The starting design was a 67-residue minibinder of two helices, and it had no reliably modelled position on its target, a hemerythrin-like domain-containing protein. All structures and binding effects described here were computed, not measured, and may be mistaken.

Target sequence: MEQNSWGWSDRLSLSYEPMDETHKEFVELCAALSEDNPATFVARLDALIVHSIAHFEQENQWMAETAFPPAGCHRQEHDAVLEVMQEVRRRVELGEADLATRLAEELPLWFEHHVDTMDNMLARFMASNPERLVDTTADATDAAQIQPA

Starting binder sequence: SAEEMIAFKKKMAAHLLLILDGLIKSDEDHKESKESRRDLKKLKRMRKWAVKNNNKMFKKYDKYLNQ

Co-folded model of the target and the binder:
């Protein structure tokens, strides 16, 4: 039996913990699409869609807070993949089971490239501009106050 | 390099397009349905947009990285 075990690896880490945490959850839910249980596929895809909506909205907020320059294209890519997932969900529920297999095969590869490019750029930008984020505690305020001029 | 960026852009777009092309083929096989004809128009627009957005993203990233 072939083990098809796409999953989280440190290769996917962007060294930005809040994003890496939500990306680990995406990887778990996305990998679950490949489970050989057609009766639960729509429920498993629904879990991924719900997570993805929240995850992409968090990234949209980060992009807005930091005035991230390519935010529009990044947001539009998120919108497109969500629309594709929702359409596949609808079609599989109506009996087009081959689309479930296609999504489970291609979505992980899309995610790897999306992370490596668009999310990597955002993570690097946020790490370089932490003062623009409301919830960041990465700055050591004592270090900033103590630094010699 | 430009060649690496073109190959990378092609690769990223291909996965989304493969999913979209499966959806489009399904609707083309069922054109007699009003629902399928409406869905086909939407999906073809999404496909065009996916190609255009990938090109736009490449130009923006190239410009940003060269600052």
């Amino acid at each position: 039996m072939e083990q098809n075990s796409w999953g989280w690896s440190d290769r996917l880490s962007l060294s930005y913990e809040p994003m890496d945490e939500t990306h680990k959850e995406f990887v778990e839910l996305c990998a679950a699409l490949s489970e050989d249980n057609p009766a639960t596929f729509v429920a498993r895809l629904d879990a991924l869609i719900v997570h993805s909506i929240a995850h992409f909205e968090q990234e949209n907020q980060w992009m807005a807070e930091t005035a991230f320059p390519p935010a529009g294209c990044h947001r539009q890519e998120h919108d497109a993949v969500l629309e594709v997932m929702q359409e596949v969900r609808r079609r599989v529920e109506l009996g087009e089971a081959d689309l479930a297999t296609r999504l489970a095969e291609e979505l992980p590869l899309w995610f790897e490239h999306h992370v490596d490019t668009m999310d990597n750029m955002l993570a690097r930008f946020m790490a370089s501009n932490p003062e623009r984020l409301v919830d960041t505690t990465a700055d050591a305020t004592d270090a900033a106050q103590i630094q010699p001029a | 390099s430009a060649e690496e960026m073109i190959a990378f852009k092609k690769k990223m777009a291909a996965h989304l397009l493969l999913i979209l092309d499966g959806l489009i083929k399904s609707d083309e096989d069922h054109k007699e349905s009003k629902e399928s004809r409406r869905d086909l128009k939407k999906l073809k627009r999404m496909r065009k947009w996916a190609v255009k957005n990938n090109n736009k993203m490449f130009k923006k990233y190239d410009k940003y990285l060269n600052q």

Each mutant carried one binder substitution, made on the best design so far and compared with it.

## Asn53Tyr

Asn53Tyr, in the binder's second helix, ranked lower than the starting design and was dropped. A small amide became a bulky aromatic ring, but neither design was placed firmly enough for contacts to explain the loss.

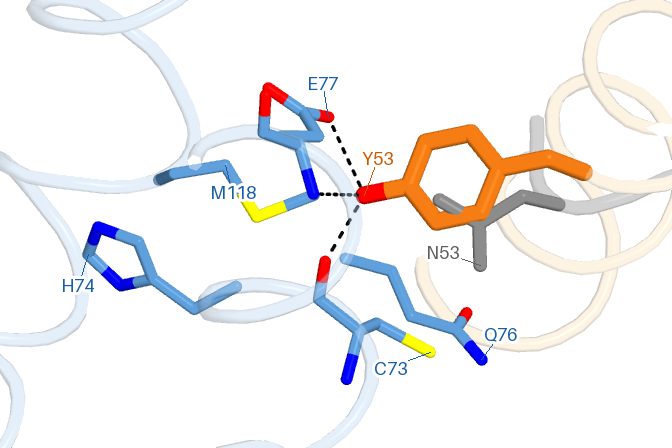
Asn53Tyr, with the old side chain in gray, the new one in orange, and target residues including Cys73, Gln76 and Glu77 in blue. In every panel, a dashed line is a polar contact in that particular model; the discussion ignores those that don't recur across predictions.

## Leu23Trp

Leu23Trp, in the first helix, gave a poorer predicted binder and was set aside. Tryptophan is much larger than leucine and may have fitted less easily, though the binder's position remained uncertain.

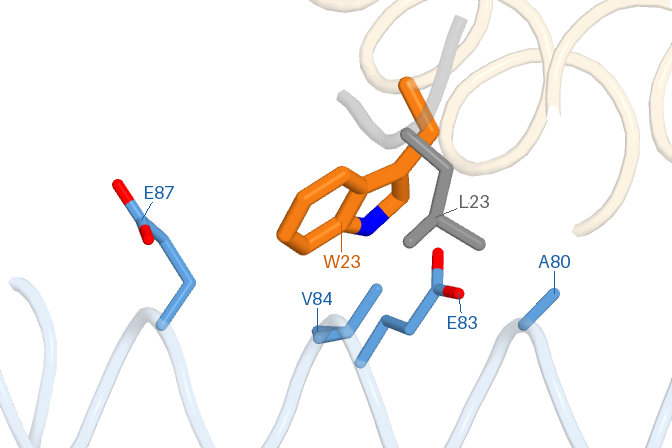
Leu23Trp with target Ala80, Glu83, Val84 and Glu87, the old binder overlaid on the new pose.

## Leu16Ala

Leu16Ala was predicted to diminish binding and was not kept. It removed most of a nonpolar side chain from the first helix. Without a dependable pose, no particular lost contact could be blamed.

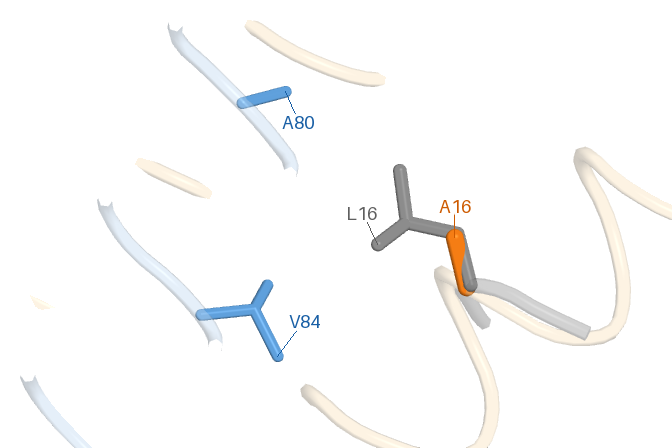
Leu16Ala with target Ala80 and Val84.

## Leu65Ser

Leu65Ser, near the end of the second helix, left the ranking about the same, so the starting design stayed. Exchanging a hydrophobic side chain for a small polar one did not settle the binder's placement.

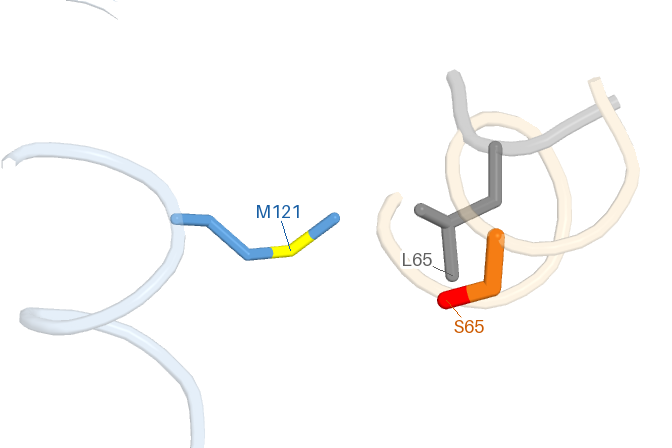
Leu65Ser with target Met121.

## Lys42Trp

With Lys42Trp the modelled interaction got weaker, and the mutant was discarded. The second helix lost a positive charge and gained a large ring. Either could have mattered, and the ill-defined interface did not distinguish them.

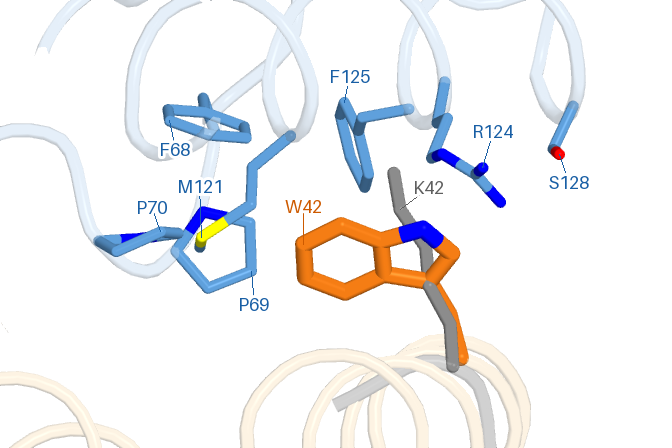
Lys42Trp with target residues including Phe68, Pro70, Met121 and Phe125, the old binder overlaid on the new pose.

## Leu23Ala

Leu23Ala ranked lower, and leucine stayed. No trustworthy contacts were available, but both a larger and a smaller residue had now done worse at this first-helix position, suggesting a preference for intermediate size.

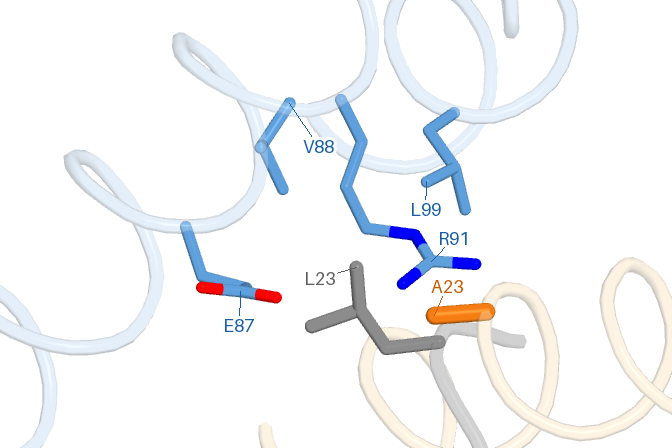
Leu23Ala with target Glu87, Val88, Arg91 and Leu99.

## Lys56Tyr

The Lys56Tyr mutant was a poorer predicted binder and was dropped. A flexible, charged side chain on the second helix became neutral and aromatic. The complex was too uncertain to show why that hurt.

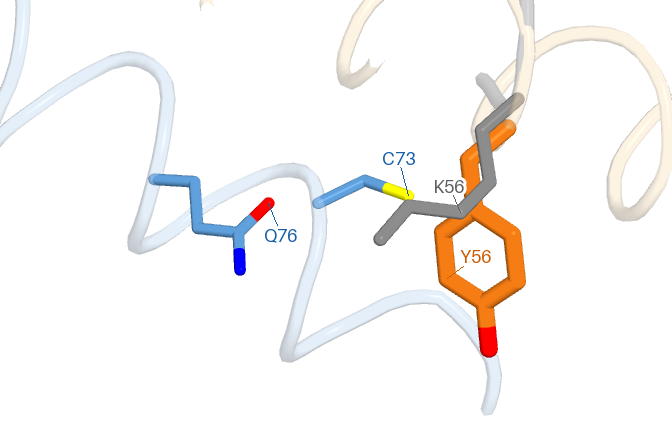
Lys56Tyr with target Cys73 and Gln76.

## Asn53Arg

Asn53Arg was predicted to diminish binding, so asparagine remained. Arginine and the earlier tyrosine are both larger than asparagine, so bulk may have been unwelcome here, although no reliable pose supported that inference.

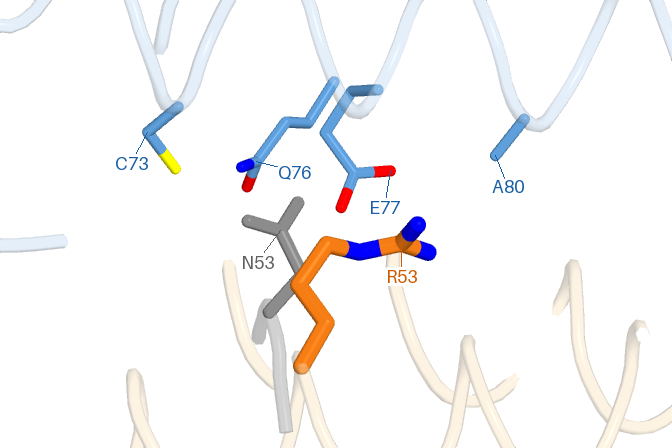
Asn53Arg with target Cys73, Gln76, Glu77 and Ala80.

## Leu65Tyr

Leu65Tyr ranked about level with the starting design and was not adopted. The binder's placement was again unresolved. Since serine and tyrosine both made little difference, this position appeared tolerant.

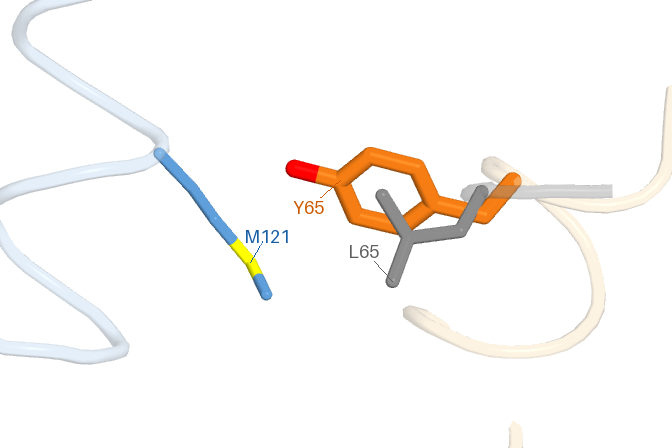
Leu65Tyr with target Met121.

## Ser26Asn

Ser26Asn weakened the modelled interaction and was set aside. It replaced a compact hydroxyl on the first helix with a longer amide of different hydrogen-bonding geometry. No dependable contacts accounted for the result.

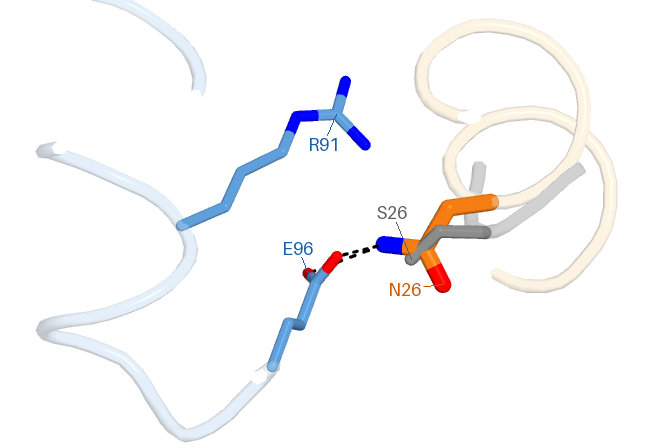
Ser26Asn with target Arg91 and Glu96.

## Lys42Glu

Lys42Glu, a charge reversal, ranked lower and was not kept. The pose remained doubtful, but glutamate and tryptophan had both removed a positive charge and both done worse, suggesting that the charge was useful.

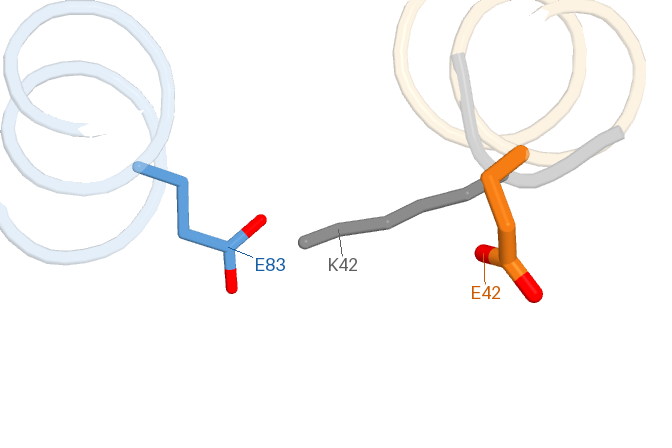
Lys42Glu with target Glu83.

## Phe8Lys

Phe8Lys, in the first helix, gave a far better predicted binder, which became the best design so far. The binder now took a well-defined position, with its Lys8 lying against target Asp116 and Thr117 and forming a salt bridge to Asp116.

Lysine can pack with its hydrocarbon stem while its charged tip pairs with a carboxylate, a pairing unavailable to phenylalanine. This probably helped to fix the binder in one orientation.

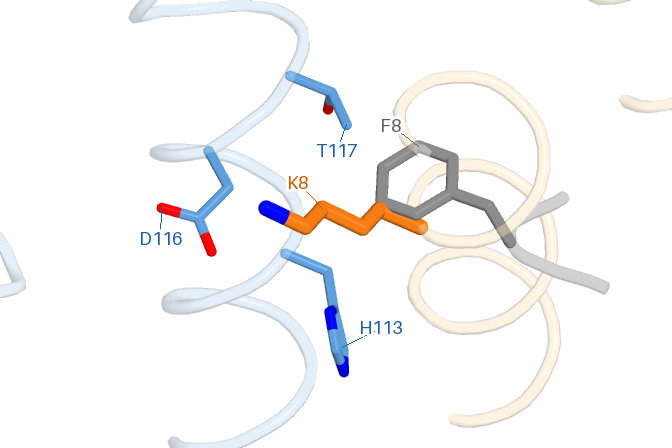
Phe8Lys with target His113, Asp116 and Thr117.

## Leu18Arg

Leu18Arg, added to the Lys8 design, was predicted to boost binding and was carried forward. The first-helix leucine had rested against target Glu106 and made a backbone hydrogen bond with target Arg102. Arginine preserved both contacts and added a salt bridge to Glu106. The gain likely came from giving that acidic neighbour a charged partner without sacrificing packing.

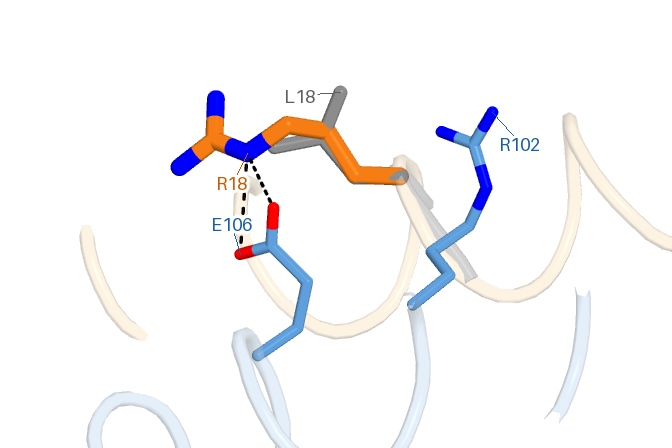
Leu18Arg with target Arg102 and Glu106.

## Lys42Arg

Lys42Arg left predicted binding essentially unchanged, and lysine was retained. Lysine had packed against target Glu83 and formed salt bridges with both Glu83 and Glu87. Arginine kept only the Glu87 bridge and brought its charge close to target Arg90 and Arg91. Elsewhere, binder Asp39 lost its salt bridge to target Arg91, while binder Met57 gained contact with target Glu77.

The level result fitted the idea that positive charge mattered here, since arginine preserved it and tryptophan and glutamate had not.

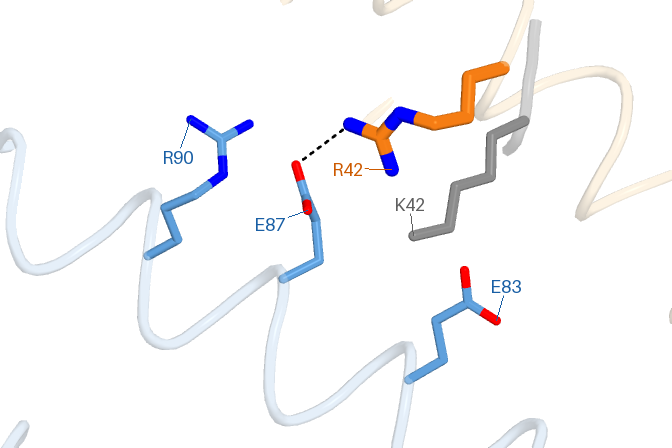
Lys42Arg with target Glu83, Glu87 and Arg90.

## Met12Trp

Met12Trp made the modelled interaction weaker and was dropped. From the first helix, methionine had nestled among target Glu77, Trp110, His113, His114 and Met118, whereas tryptophan reached only Thr117 and Met118. Binder Met5 and Lys8 also lost their packing against target Thr117, and Lys8 its packing against target Asp116.

New contacts from binder His15 to target Glu106 and from binder Lys56 to target Cys73 did not compensate. The rigid indole probably could not occupy the space that suited flexible methionine, and so disturbed its neighbours.

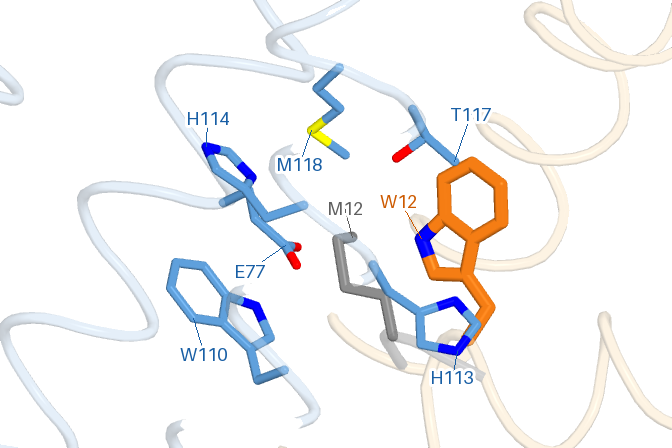
Met12Trp with target Glu77, Trp110, His113, His114, Thr117 and Met118.

## Leu43Phe

Leu43Phe, in the second helix, ranked higher and joined the best design so far. Leucine had only grazed target Arg91, while the phenyl ring lay against target Glu87. Binder Leu23 gained a backbone hydrogen bond with target Arg91, and binder Trp49 and Met57 met target Glu77 and Pro70, respectively. In exchange, binder Leu16, Lys60 and Tyr61 lost their respective contacts with target Val81, Cys73 and Met118.

The larger side chain may have filled a gap beside the glutamate's hydrocarbon stem, though the wider rearrangement could also have contributed.

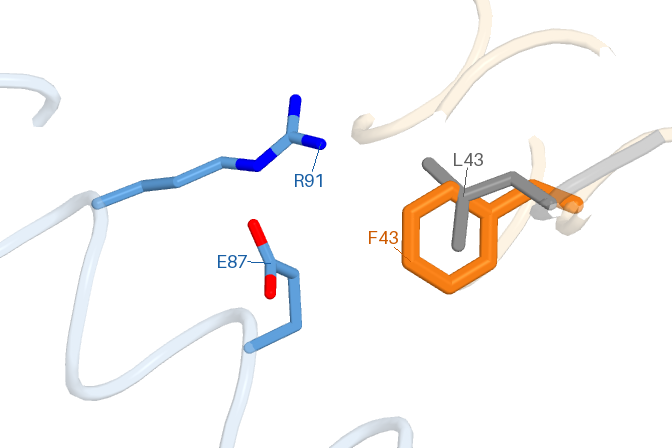
Leu43Phe with target Glu87 and Arg91.

## Trp49Arg

The Trp49Arg mutant was a better predicted binder and was kept. The second-helix tryptophan had covered target Gln76, Glu77 and Ala80, and arginine traded that packing for a salt bridge with target Glu83. Binder Lys42 gained a salt bridge to target Glu87, binder Leu16 regained target Val81, and binder Lys9 shifted from target Met118 to Thr117. Binder Leu23 lost its backbone hydrogen bond, and binder Met46 lost contact with target Ala80.

Along this acidic target helix, a complementary charge appeared to be worth more than a broad aromatic surface.

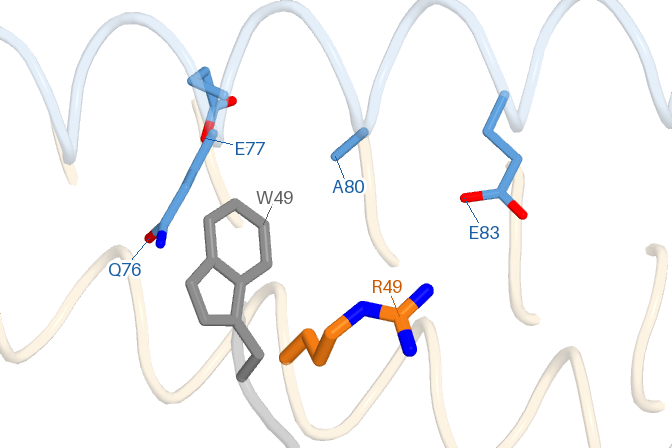
Trp49Arg with target Gln76, Glu77, Ala80 and Glu83.

## Lys9Leu

With Lys9Leu the modelled interaction got stronger, and the substitution was carried forward. The first-helix lysine had packed only against target Thr117, while leucine reached both Thr117 and Met118. Binder Leu23 and Tyr64 also gained contacts with target Leu99 and Phe68, respectively, although binder Lys42 came near the like charge of target Arg90.

Unlike its neighbour Lys8, binder Lys9 had made no salt bridge to the target. A nonpolar side chain was plausibly a better match for the target's methionine.

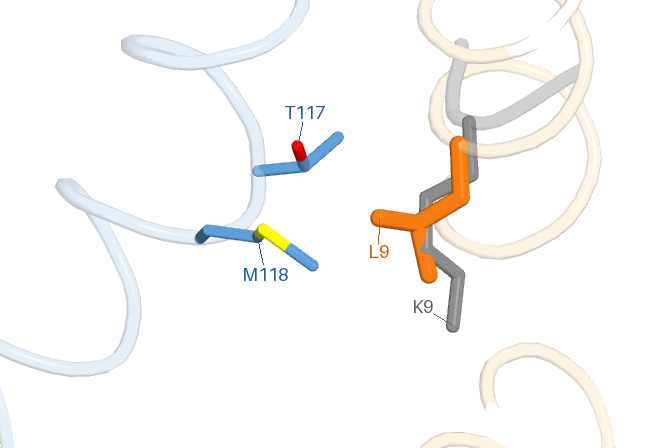
Lys9Leu with target Thr117 and Met118.

## Lys56Gln

Lys56Gln ranked about the same and was not adopted. Both side chains merely brushed target Cys73, and new packing between binder Tyr61 and that cysteine brought no evident benefit. The charge seemed dispensable here, so the earlier loss with tyrosine may have reflected its bulky ring, albeit in a different background.

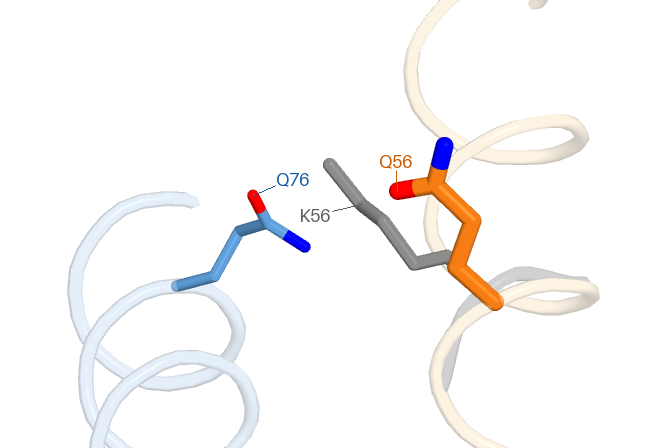
Lys56Gln with target Gln76.

## The final design and the target's preferences

The best design overall combined Phe8Lys, Lys9Leu, Leu18Arg, Leu43Phe and Trp49Arg. It ranked far higher than the starting design, and its interface was predicted with confidence.

Final binder sequence: SAEEMIAKLKKMAAHLLRILDGLIKSDEDHKESKESRRDLKKFKRMRKRAVKNNNKMFKKYDKYLNQ

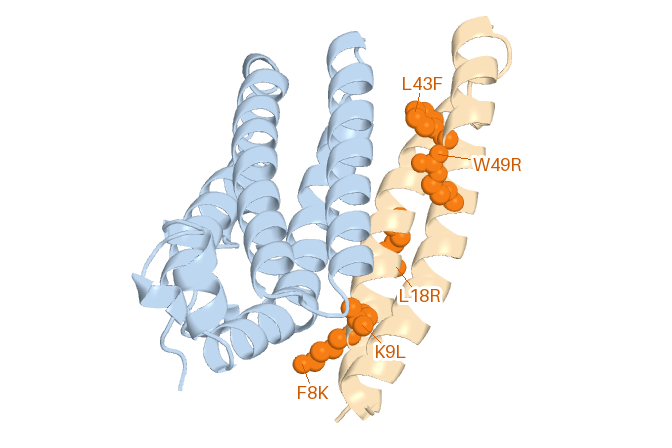
The final complex, with the target in pale blue, the binder in pale orange and the side chains that differ from the start as orange spheres.

The predictions favored a nonpolar strip along the binder's first helix. Its Leu9 met target Thr117 and Met118, and its Met12 sat against target Trp110, His113 and His114. Binder Leu16, Ile19 and Leu23 continued the strip over target Val81, Val84, Val88, Leu99, Leu103 and Leu107. On the second helix, a phenyl ring was preferred to leucine at position 43, and binder Tyr61 and Tyr64, which were never varied, covered target Pro70 and Met121.

Around that strip, the predictions favored charges with specific partners. Binder Lys8, Arg18, Lys42 and Arg49 paired with target Asp116, Glu106, Glu87 and Glu83, respectively. Binder Asp27 and Asp39, also never varied, paired with target Arg91, while binder Ser26 hydrogen-bonded to target Arg91 and Glu96.

The changes to avoid in the binder were tryptophan at position 12 and, on the less certain evidence of the unsettled starting design, tryptophan at 23, alanine at 16 or 23, asparagine at 26, large residues at 53, tyrosine at 56 and loss of the positive charge at 42. Overall, the predictions favored medium-sized hydrophobic side chains over the target's nonpolar patches, with long, positively charged ones reaching the surrounding carboxylates.